Q: The site poses a mixed chemical problem. The target, a response regulator from Caulobacteraceae, offers acidic residues, a lysine, small greasy patches and an exposed strand edge, all close together. A binder has to answer each with the right side chain. What are we starting from?
Target sequence: MDLCIDPQDYRPEMLQPATEGSLLQVLLVEDDDADAYLISEVLMRDPRVGVIRRARDGVEALEMIDEGRAPPHLAIIDLHMPRKNGFSLLLELSVRPISGCALAVLTSSVADADAIRSKLRGANYYLTKPVAMASLAVALSDLITDVIS
Starting nanobody: QVQLQESGGGLVQAGGSLRLSCAASGRTSSISDMGWFRKAPGKEREFVAAIRWSSGRTYYADSVKGRFAFSRDNAKNTVYLQMNSLKPEDTAVYYCVAGNNFWTGIFSEELFDYWGQGTQVTVSS

Modelled complex:
């Protein structure tokens, strides 16, 4: 019954689909350093978030996913990035074994067409970037609540 | 997979109130958002209100803000639209809608996968 389990054998970075008792592994795909900093600061204040890794574009994001042992629980993806934009990234992810990874678009675009395209390419969430930090914290907290439920 | 059943429509005098209900059945665990659209004669379908299932946060079209109130009963998979201070312009068929595995703050009709049959609301002058 009571196994002497080394805590190192239960690494939080070796992720399973999110549950109430697990810390969330987040991949943030964002090329703008200021946005990445603000989003990361808000996420790190949420006690349900364990690890945040950042990719600067879709190419780096795919490299990290392809080289990783397990997909993240949540990928937060900006649509407008150099080299490989968010739409292209979503399409590439649709053919990869990333089961258990929720795909959330976080973008400045409010265009219906962008949300529709994101949905068709497998996104689970479409959020517009709010102008205020408090609004960003609420939006990301609501997102995390839905992902783990 | 999800079925939506509206009720509560009818005829009401201007300035009056009505409460619409929508019960969801089937594979309701995948519902991300629920909402209401309406279709008035000679007009395009338009967004009225929505509720994000996980948080309970509500959203309203500008034309109904302050007059309509959207709420839910999680235990019954049912949402309600309380419509107050009704105007003849509110006359329409009201459709309950639900999203499947796609959560958004943009409420265009193409983003909702499930649609009820609609319930008529008529506001007389």

A: A nanobody that works mostly through two loops, CDR2 and CDR3. In CDR2, the binder's Ser54 hydrogen-bonds to the target's Asp146, and its Arg57 forms a salt bridge with the target's Asp142. In CDR3, the binder's Phe102 and Trp103 cover the strand edge around the target's Asn124 to Leu127, Leu111 rests on the target's Ala115 and Ile116, and Asp113 pairs with the target's Lys119. The structures and the binding outcomes discussed here all come from computational prediction, not from measurement.

Q: Take Arg57 to Ser in CDR2 together with Phe102 to Tyr in CDR3. For binding to the target, is this variant predicted to be an upgrade or a downgrade?

A: A downgrade, by prediction, so the template stays as it is. Arg57 bridges the target's Asp142, while Phe102 lies against the target's Lys119, Ala123, Asn124 and Tyr126. The model places neither replacement reliably. Serine has no charge to offer Asp142, which may be part of the cost, but the pair can't be separated here.

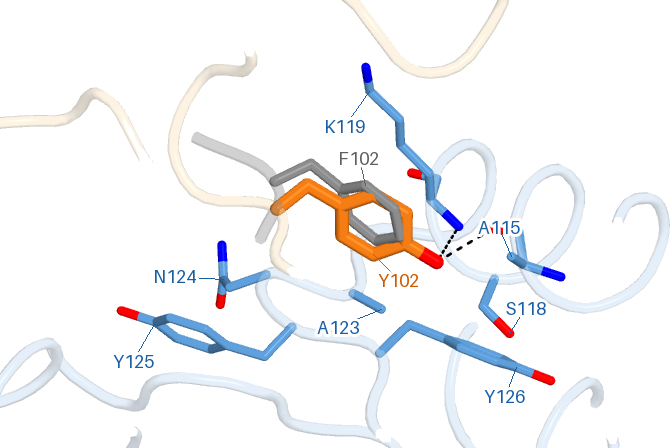
Phe102 to Tyr, with the old side chain in gray, the new one in orange and target residues including Lys119, Asn124 and Tyr126 in blue. The close-ups each come from a single predicted structure, whose polar contacts are dashed; the description keeps to bonds found in a majority of the models.

Q: Now Phe102 to Leu alone. Does it raise, lower or preserve predicted binding?

A: It lowers it, and the template is unchanged. Phe102 is the ring set against the target's Lys119, Ala123, Asn124 and Tyr126, and the model finds no dependable position for leucine there. Leucine is greasy but not aromatic, so the flat ring itself probably matters.

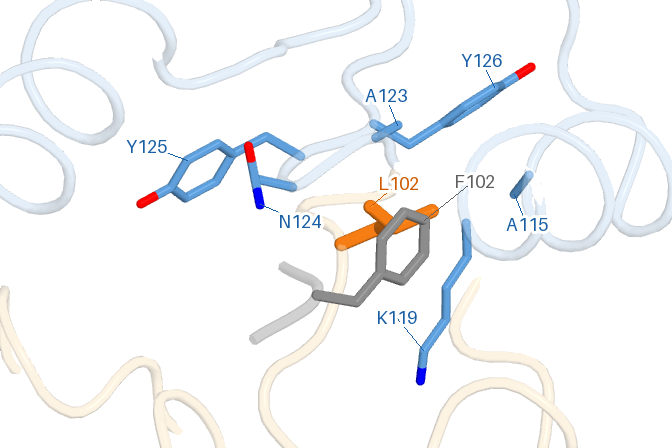
Phe102 to Leu, near the target's Lys119, Ala123, Asn124 and Tyr126.

Q: How does Trp103 to Arg, next door in CDR3, compare with the template?

A: It probably underperforms it, so tryptophan stays. Trp103 pairs backbone to backbone with the target's Asn124 and Tyr126, and its side chain covers the target's Tyr125 and Leu127. Arginine's placement is uncertain. A charged, flexible chain is likely a poor substitute for a broad aromatic one over that surface.

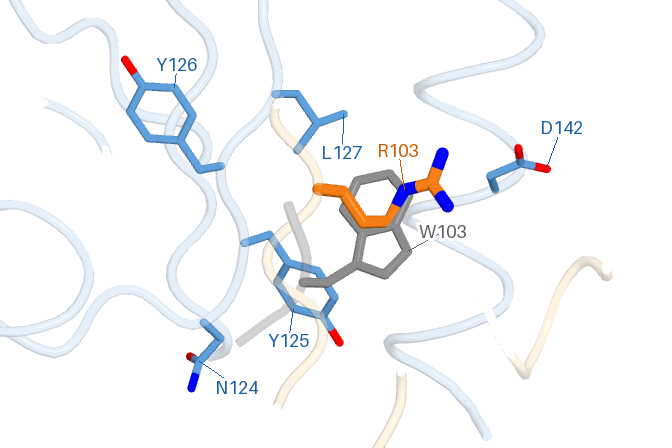
Trp103 to Arg, laid onto the earlier design's pose, near the target's Asn124, Tyr125, Tyr126 and Leu127.

Q: What does Ser54 to Asp, in CDR2, do to the predicted strength of the complex?

A: It weakens it, and Ser54 is kept. The serine hydrogen-bonds to the target's Asp146 and sits against it. Aspartate brings a negative charge towards another negative charge, and repulsion is the likely reason that the model loses a clear position for it.

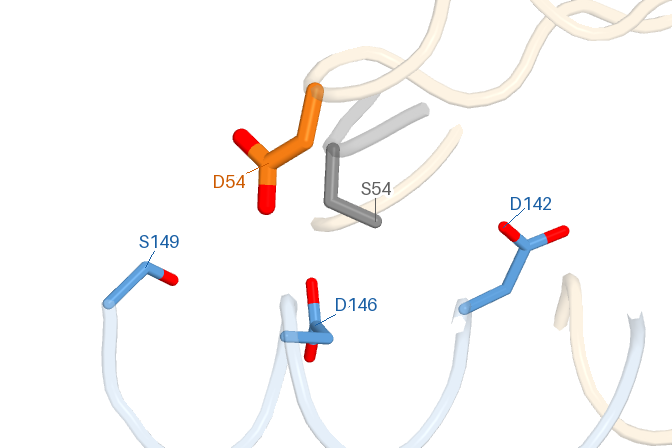
Ser54 to Asp, laid onto the earlier design's pose, near the target's Asp142 and Asp146.

Q: Next, two neighbours in CDR3 that make no steady target contact: Gly99 to Asn and Asn100 to Arg. Is this variant a predicted upgrade or downgrade?

A: An upgrade, and a large one by prediction. Both changes enter the template. Asn99 now hydrogen-bonds to the target's Lys119, a contact that glycine, with no side chain, could not make that way. Arg100 still touches nothing steadily, while the neighbouring Asn101 gains a backbone hydrogen bond to the target's Asn124. The new polar contacts fit the gain, though the two changes are never tested apart.

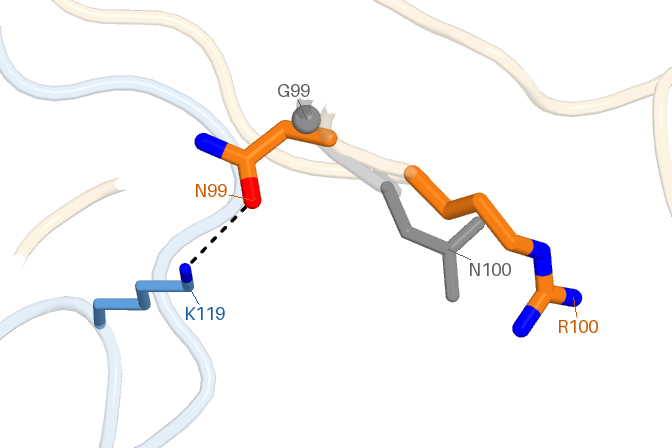
Gly99 to Asn and Asn100 to Arg, near the target's Lys119.

Q: On that new template, take Arg52 to Glu in CDR2 with Ile106 to Gln in CDR3. Does the pair raise, lower or preserve predicted binding?

A: It lowers it sharply, so neither change is kept. Arg52 forms salt bridges with the target's Asp142 and Asp146, and Ile106 rests on the target's Val110 and Tyr126. Neither newcomer is placed with confidence. Glutamate would set like charges against each other, and glutamine puts a polar group on a greasy patch; either could contribute.

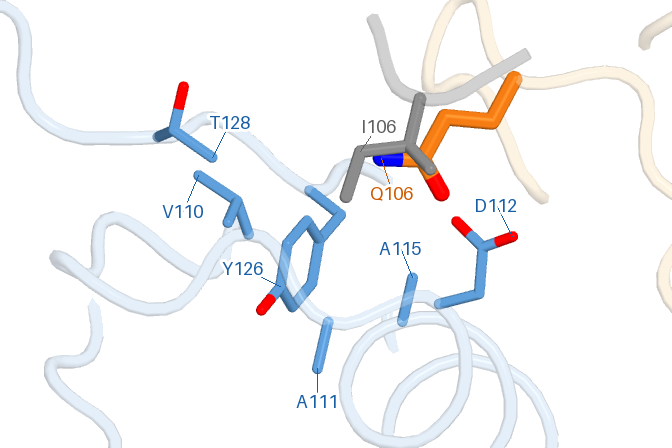
Ile106 to Gln, near the target's Val110, Asp112, Tyr126 and Thr128.

Q: Phe102 to Tyr comes up again, this time with Ser108 to Gly, also in CDR3. How does the variant compare with the template?

A: It probably underperforms it by a wide margin, and the template stands. Phe102 still covers the target's Lys119, Ala123, Asn124 and Tyr126, and Ser108 hydrogen-bonds to the target's Asp112. Both replacements lack a trustworthy position. Glycine has no side chain to reach Asp112, but the tyrosine may share the blame.

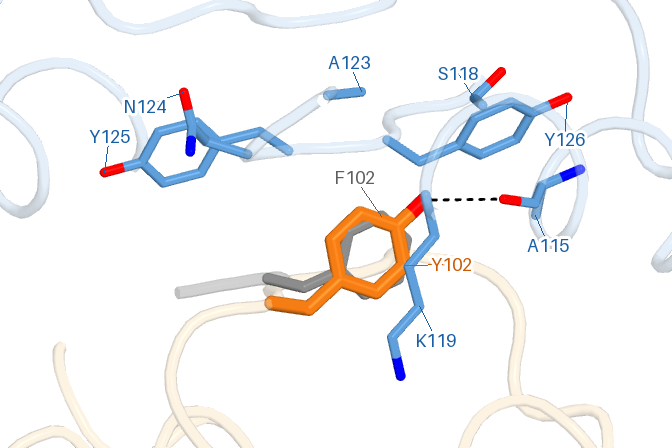
Phe102 to Tyr, near the target's Lys119, Ala123, Asn124 and Tyr126.

Q: What do Trp103 to Ser and Ser108 to Lys together do to the predicted strength of the complex?

A: They weaken it greatly, so both are dropped. Locally this is surprising: Ser103 keeps the backbone pairing with the target's Asn124 and Tyr126 and still touches Tyr125, while Lys108 swaps a hydrogen bond to the target's Asp112 for a salt bridge. Elsewhere, the binder's Arg52 loses its contacts with the target's Asp142, and Ile106 comes off the target's Val110. Serine also covers far less surface than tryptophan, so a new salt bridge apparently doesn't pay for the losses.

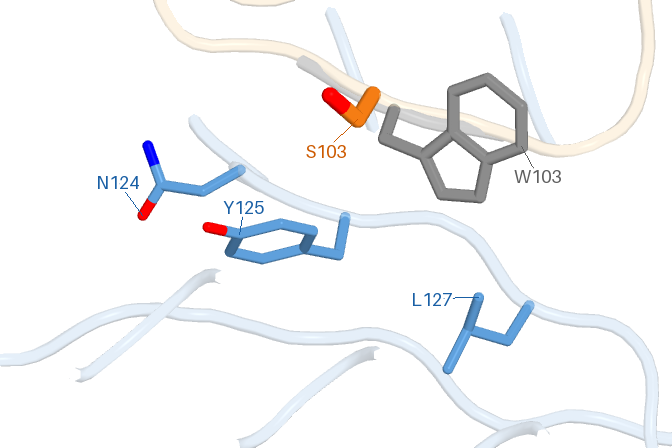
Trp103 to Ser, near the target's Asn124, Tyr125 and Leu127.

Q: Asn99 to Gln with Leu111 to Arg, both in CDR3: predicted upgrade or downgrade?

A: A downgrade, and a steep one by prediction; Asn99 and Leu111 remain. Asn99 hydrogen-bonds to the target's Lys119. Leu111 covers the target's Ala115 and Ile116, and its backbone also bonds to Lys119. The model settles on no clear position for either replacement. Arginine is charged where the surface is greasy, and it faces a lysine of like charge, a plausible reason for part of the loss.

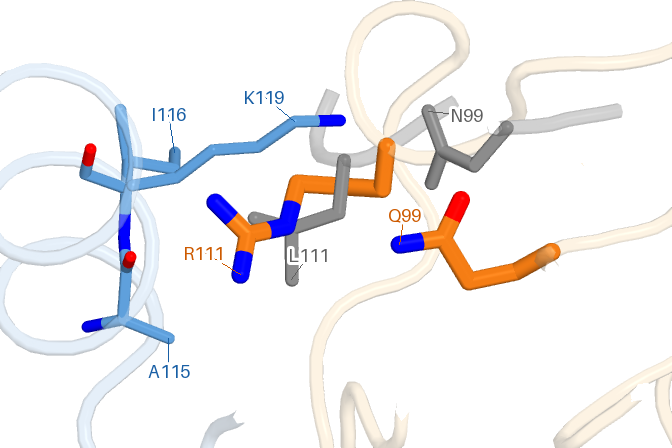
Asn99 to Gln and Leu111 to Arg, near the target's Ala115, Ile116 and Lys119.

Q: Ser32 to Thr in CDR1 and Ser54 to Thr in CDR2 are both small steps. Do they raise, lower or preserve predicted binding?

A: They raise it, and both join the template. Residue 32 has no steady target contact before or after. Thr54 keeps the hydrogen bond to the target's Asp146 and now also touches the target's Thr145. Threonine is serine with an extra methyl group, so the added contact is a reasonable explanation, though the changes arrive together.

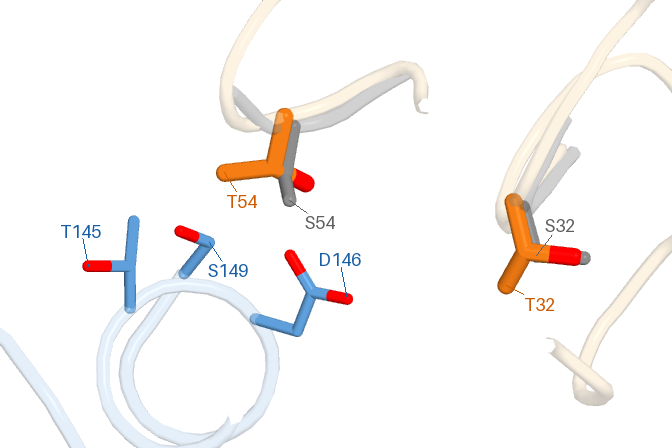
Ser32 to Thr and Ser54 to Thr, near the target's Thr145 and Asp146.

Q: How does Trp103 to Tyr, on its own, compare with the template?

A: It probably underperforms it, so tryptophan is kept again. The contacts don't explain why: Tyr103 preserves the backbone pairing with the target's Asn124 and Tyr126, stays on Tyr125 and even adds Leu127. Tyrosine's smaller ring system may simply cover less, but that is a guess.

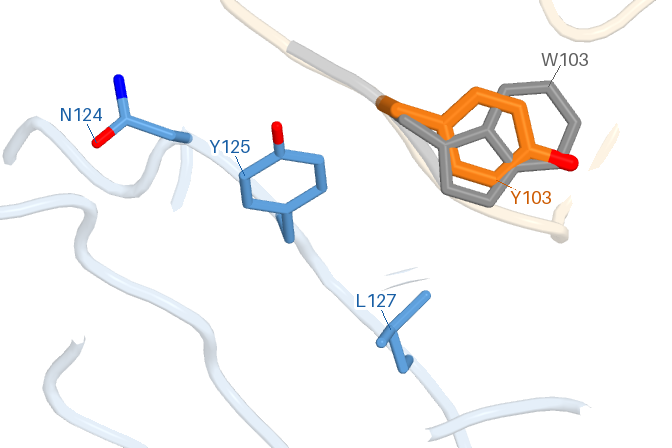
Trp103 to Tyr, near the target's Asn124, Tyr125 and Leu127.

Q: What do Arg57 to Met in CDR2 and Thr104 to Asp in CDR3 do to the predicted strength of the complex?

A: They weaken it greatly, and the template is unchanged. Met57 loses the salt bridge with the target's Asp142, as an uncharged side chain must. Thr104's side chain bonds to the backbone of the target's Tyr126; Asp104 pairs through its own backbone instead and moves onto Leu127. The whole pose shifts. Asn101 and Phe102 pick up contacts, but Arg52 loses its bridge to the target's Asp146 and Asn99 its bond to Lys119. Losing these polar anchors probably outweighs the gains.

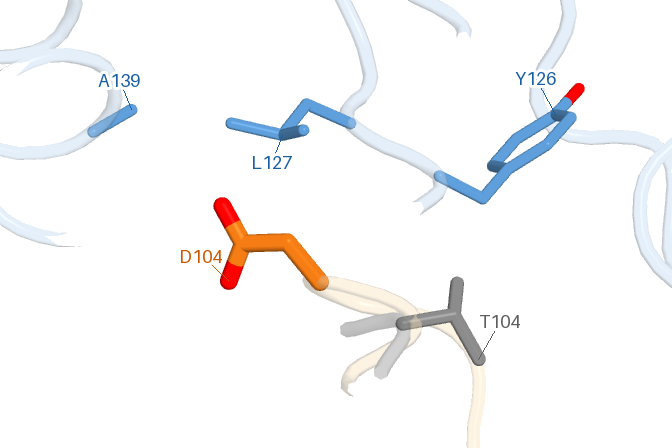
Thr104 to Asp, near the target's Tyr126 and Leu127.

Q: Leu111 to Glu puts an acid close to the target's Lys119. Predicted upgrade or downgrade?

A: A downgrade, again a large one by prediction, and leucine stays. Leu111 covers the target's Ala115 and Ile116, while its backbone bonds to Lys119. Glutamate gets no reliable position. The nearby lysine doesn't rescue it, which suggests that the greasy contact matters more here than an added charge.

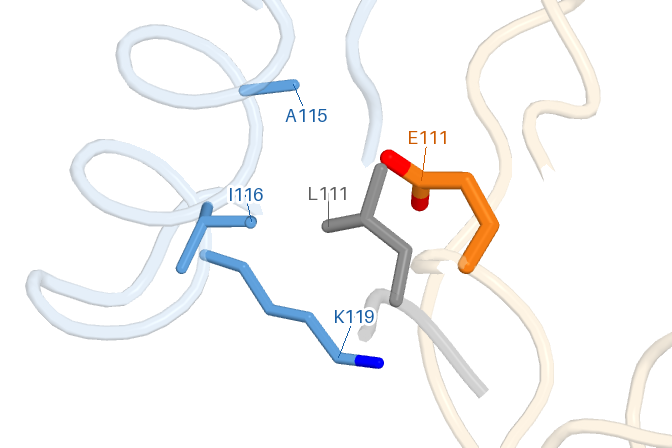
Leu111 to Glu, near the target's Ala115, Ile116 and Lys119.

Q: And Glu110 to Lys, beside it in CDR3? Does it raise, lower or preserve predicted binding?

A: It raises it, and Lys110 enters the template. Glu110 sits close to the target's Asp112, an acid near an acid. Lys110 rests on the target's Ile116 instead, while Ile106 gains contact with the target's Thr128 and Ser108 with Asp112. Relief from like-charge repulsion is the likeliest reason; the model shows no salt bridge from the lysine.

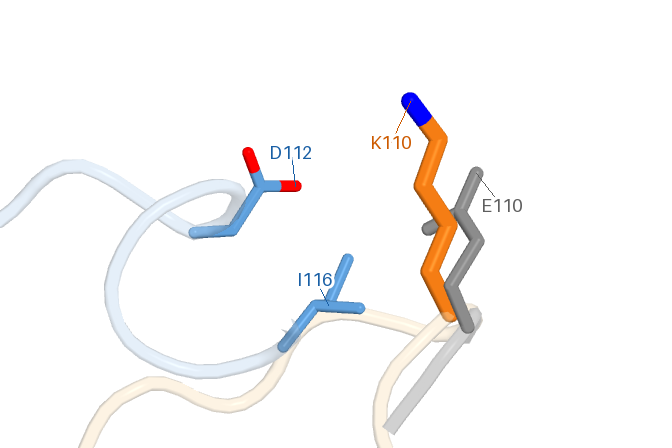
Glu110 to Lys, near the target's Asp112 and Ile116.

Q: Phe102 to Tyr and Trp103 to Tyr, side by side in CDR3: how does this variant compare with the template?

A: It probably underperforms it by a wide margin, so neither is kept. Tyr102 is clearly placed this time, bonding to the backbone of the target's Ala115 and touching Lys119, Ala123 and Asn124, but it leaves Tyr126. Tyr103 keeps its backbone pairing and adds Leu127. Thr54 loses the target's Thr145, and Thr104 no longer rests on Tyr126. Those losses may contribute, but the contacts alone don't account for so large a drop.

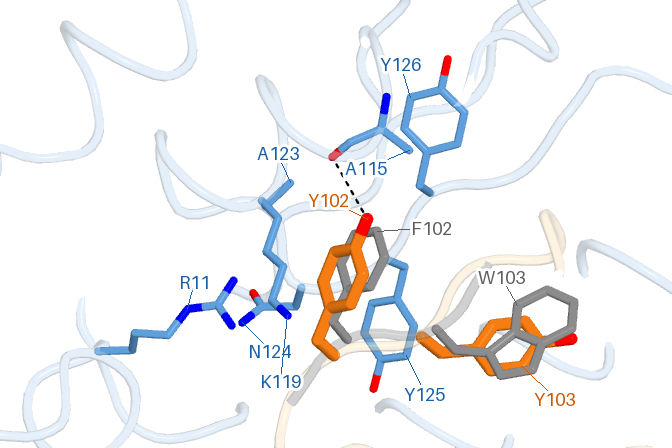
Phe102 to Tyr and Trp103 to Tyr, near the target's Ala115, Lys119, Asn124, Tyr125 and Tyr126.

Q: Which design is best overall, then?

A: The template that already carries Glu110 to Lys. It differs from the start by Ser32 to Thr, Ser54 to Thr, Gly99 to Asn, Asn100 to Arg and Glu110 to Lys, and it is predicted to bind far better than the starting nanobody. Whether it really binds is unknown.
Final nanobody: QVQLQESGGGLVQAGGSLRLSCAASGRTSSITDMGWFRKAPGKEREFVAAIRWTSGRTYYADSVKGRFAFSRDNAKNTVYLQMNSLKPEDTAVYYCVANRNFWTGIFSEKLFDYWGQGTQVTVSS

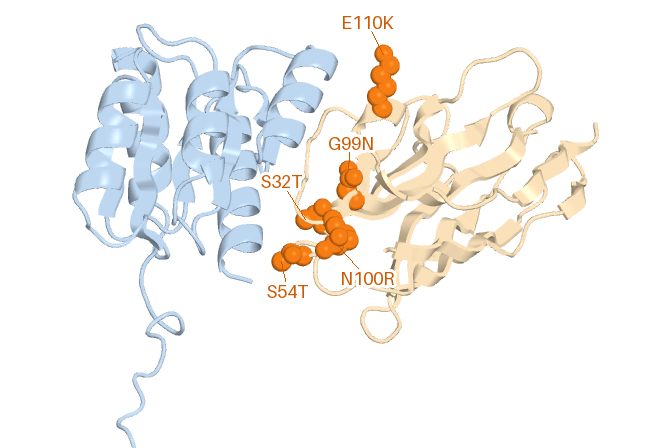
The whole final complex, with the target in pale blue, the binder in pale orange and the side chains that differ from the start as orange spheres.

Q: What does this target want from a binder?

A: The predictions favor matching each patch in kind. Facing the target's Asp142 and Asp146, they favor arginine at binder positions 52 and 57 and a small hydroxyl side chain at 54, with threonine looking better than serine. Acids are best avoided there: aspartate fails alone at 54, and glutamate at 52 fails in a pair.

Along the strand edge, they favor phenylalanine at 102 and tryptophan at 103. Leucine at 102, and arginine or tyrosine at 103, each lose out alone. Tyrosine at 102 appears only in losing pairs, so its own effect is unclear. Threonine at 104 is worth keeping, on similarly paired evidence.

Over the target's Ala115 and Ile116, position 111 should stay greasy: glutamate fails there alone, and arginine fails in a pair. Isoleucine at 106 looks useful too, though its only replacement is tested alongside another change. Near the target's Asp112, lysine at 110 beats glutamate, and serine at 108 is the safer choice, since glycine and lysine there appear only in losing pairs. Asparagine at 99 suits the target's Lys119, with its credit shared with Arg100.

The broader lesson is that a new contact is not automatically a gain. Several losing variants add one while giving up shape or charge matching elsewhere.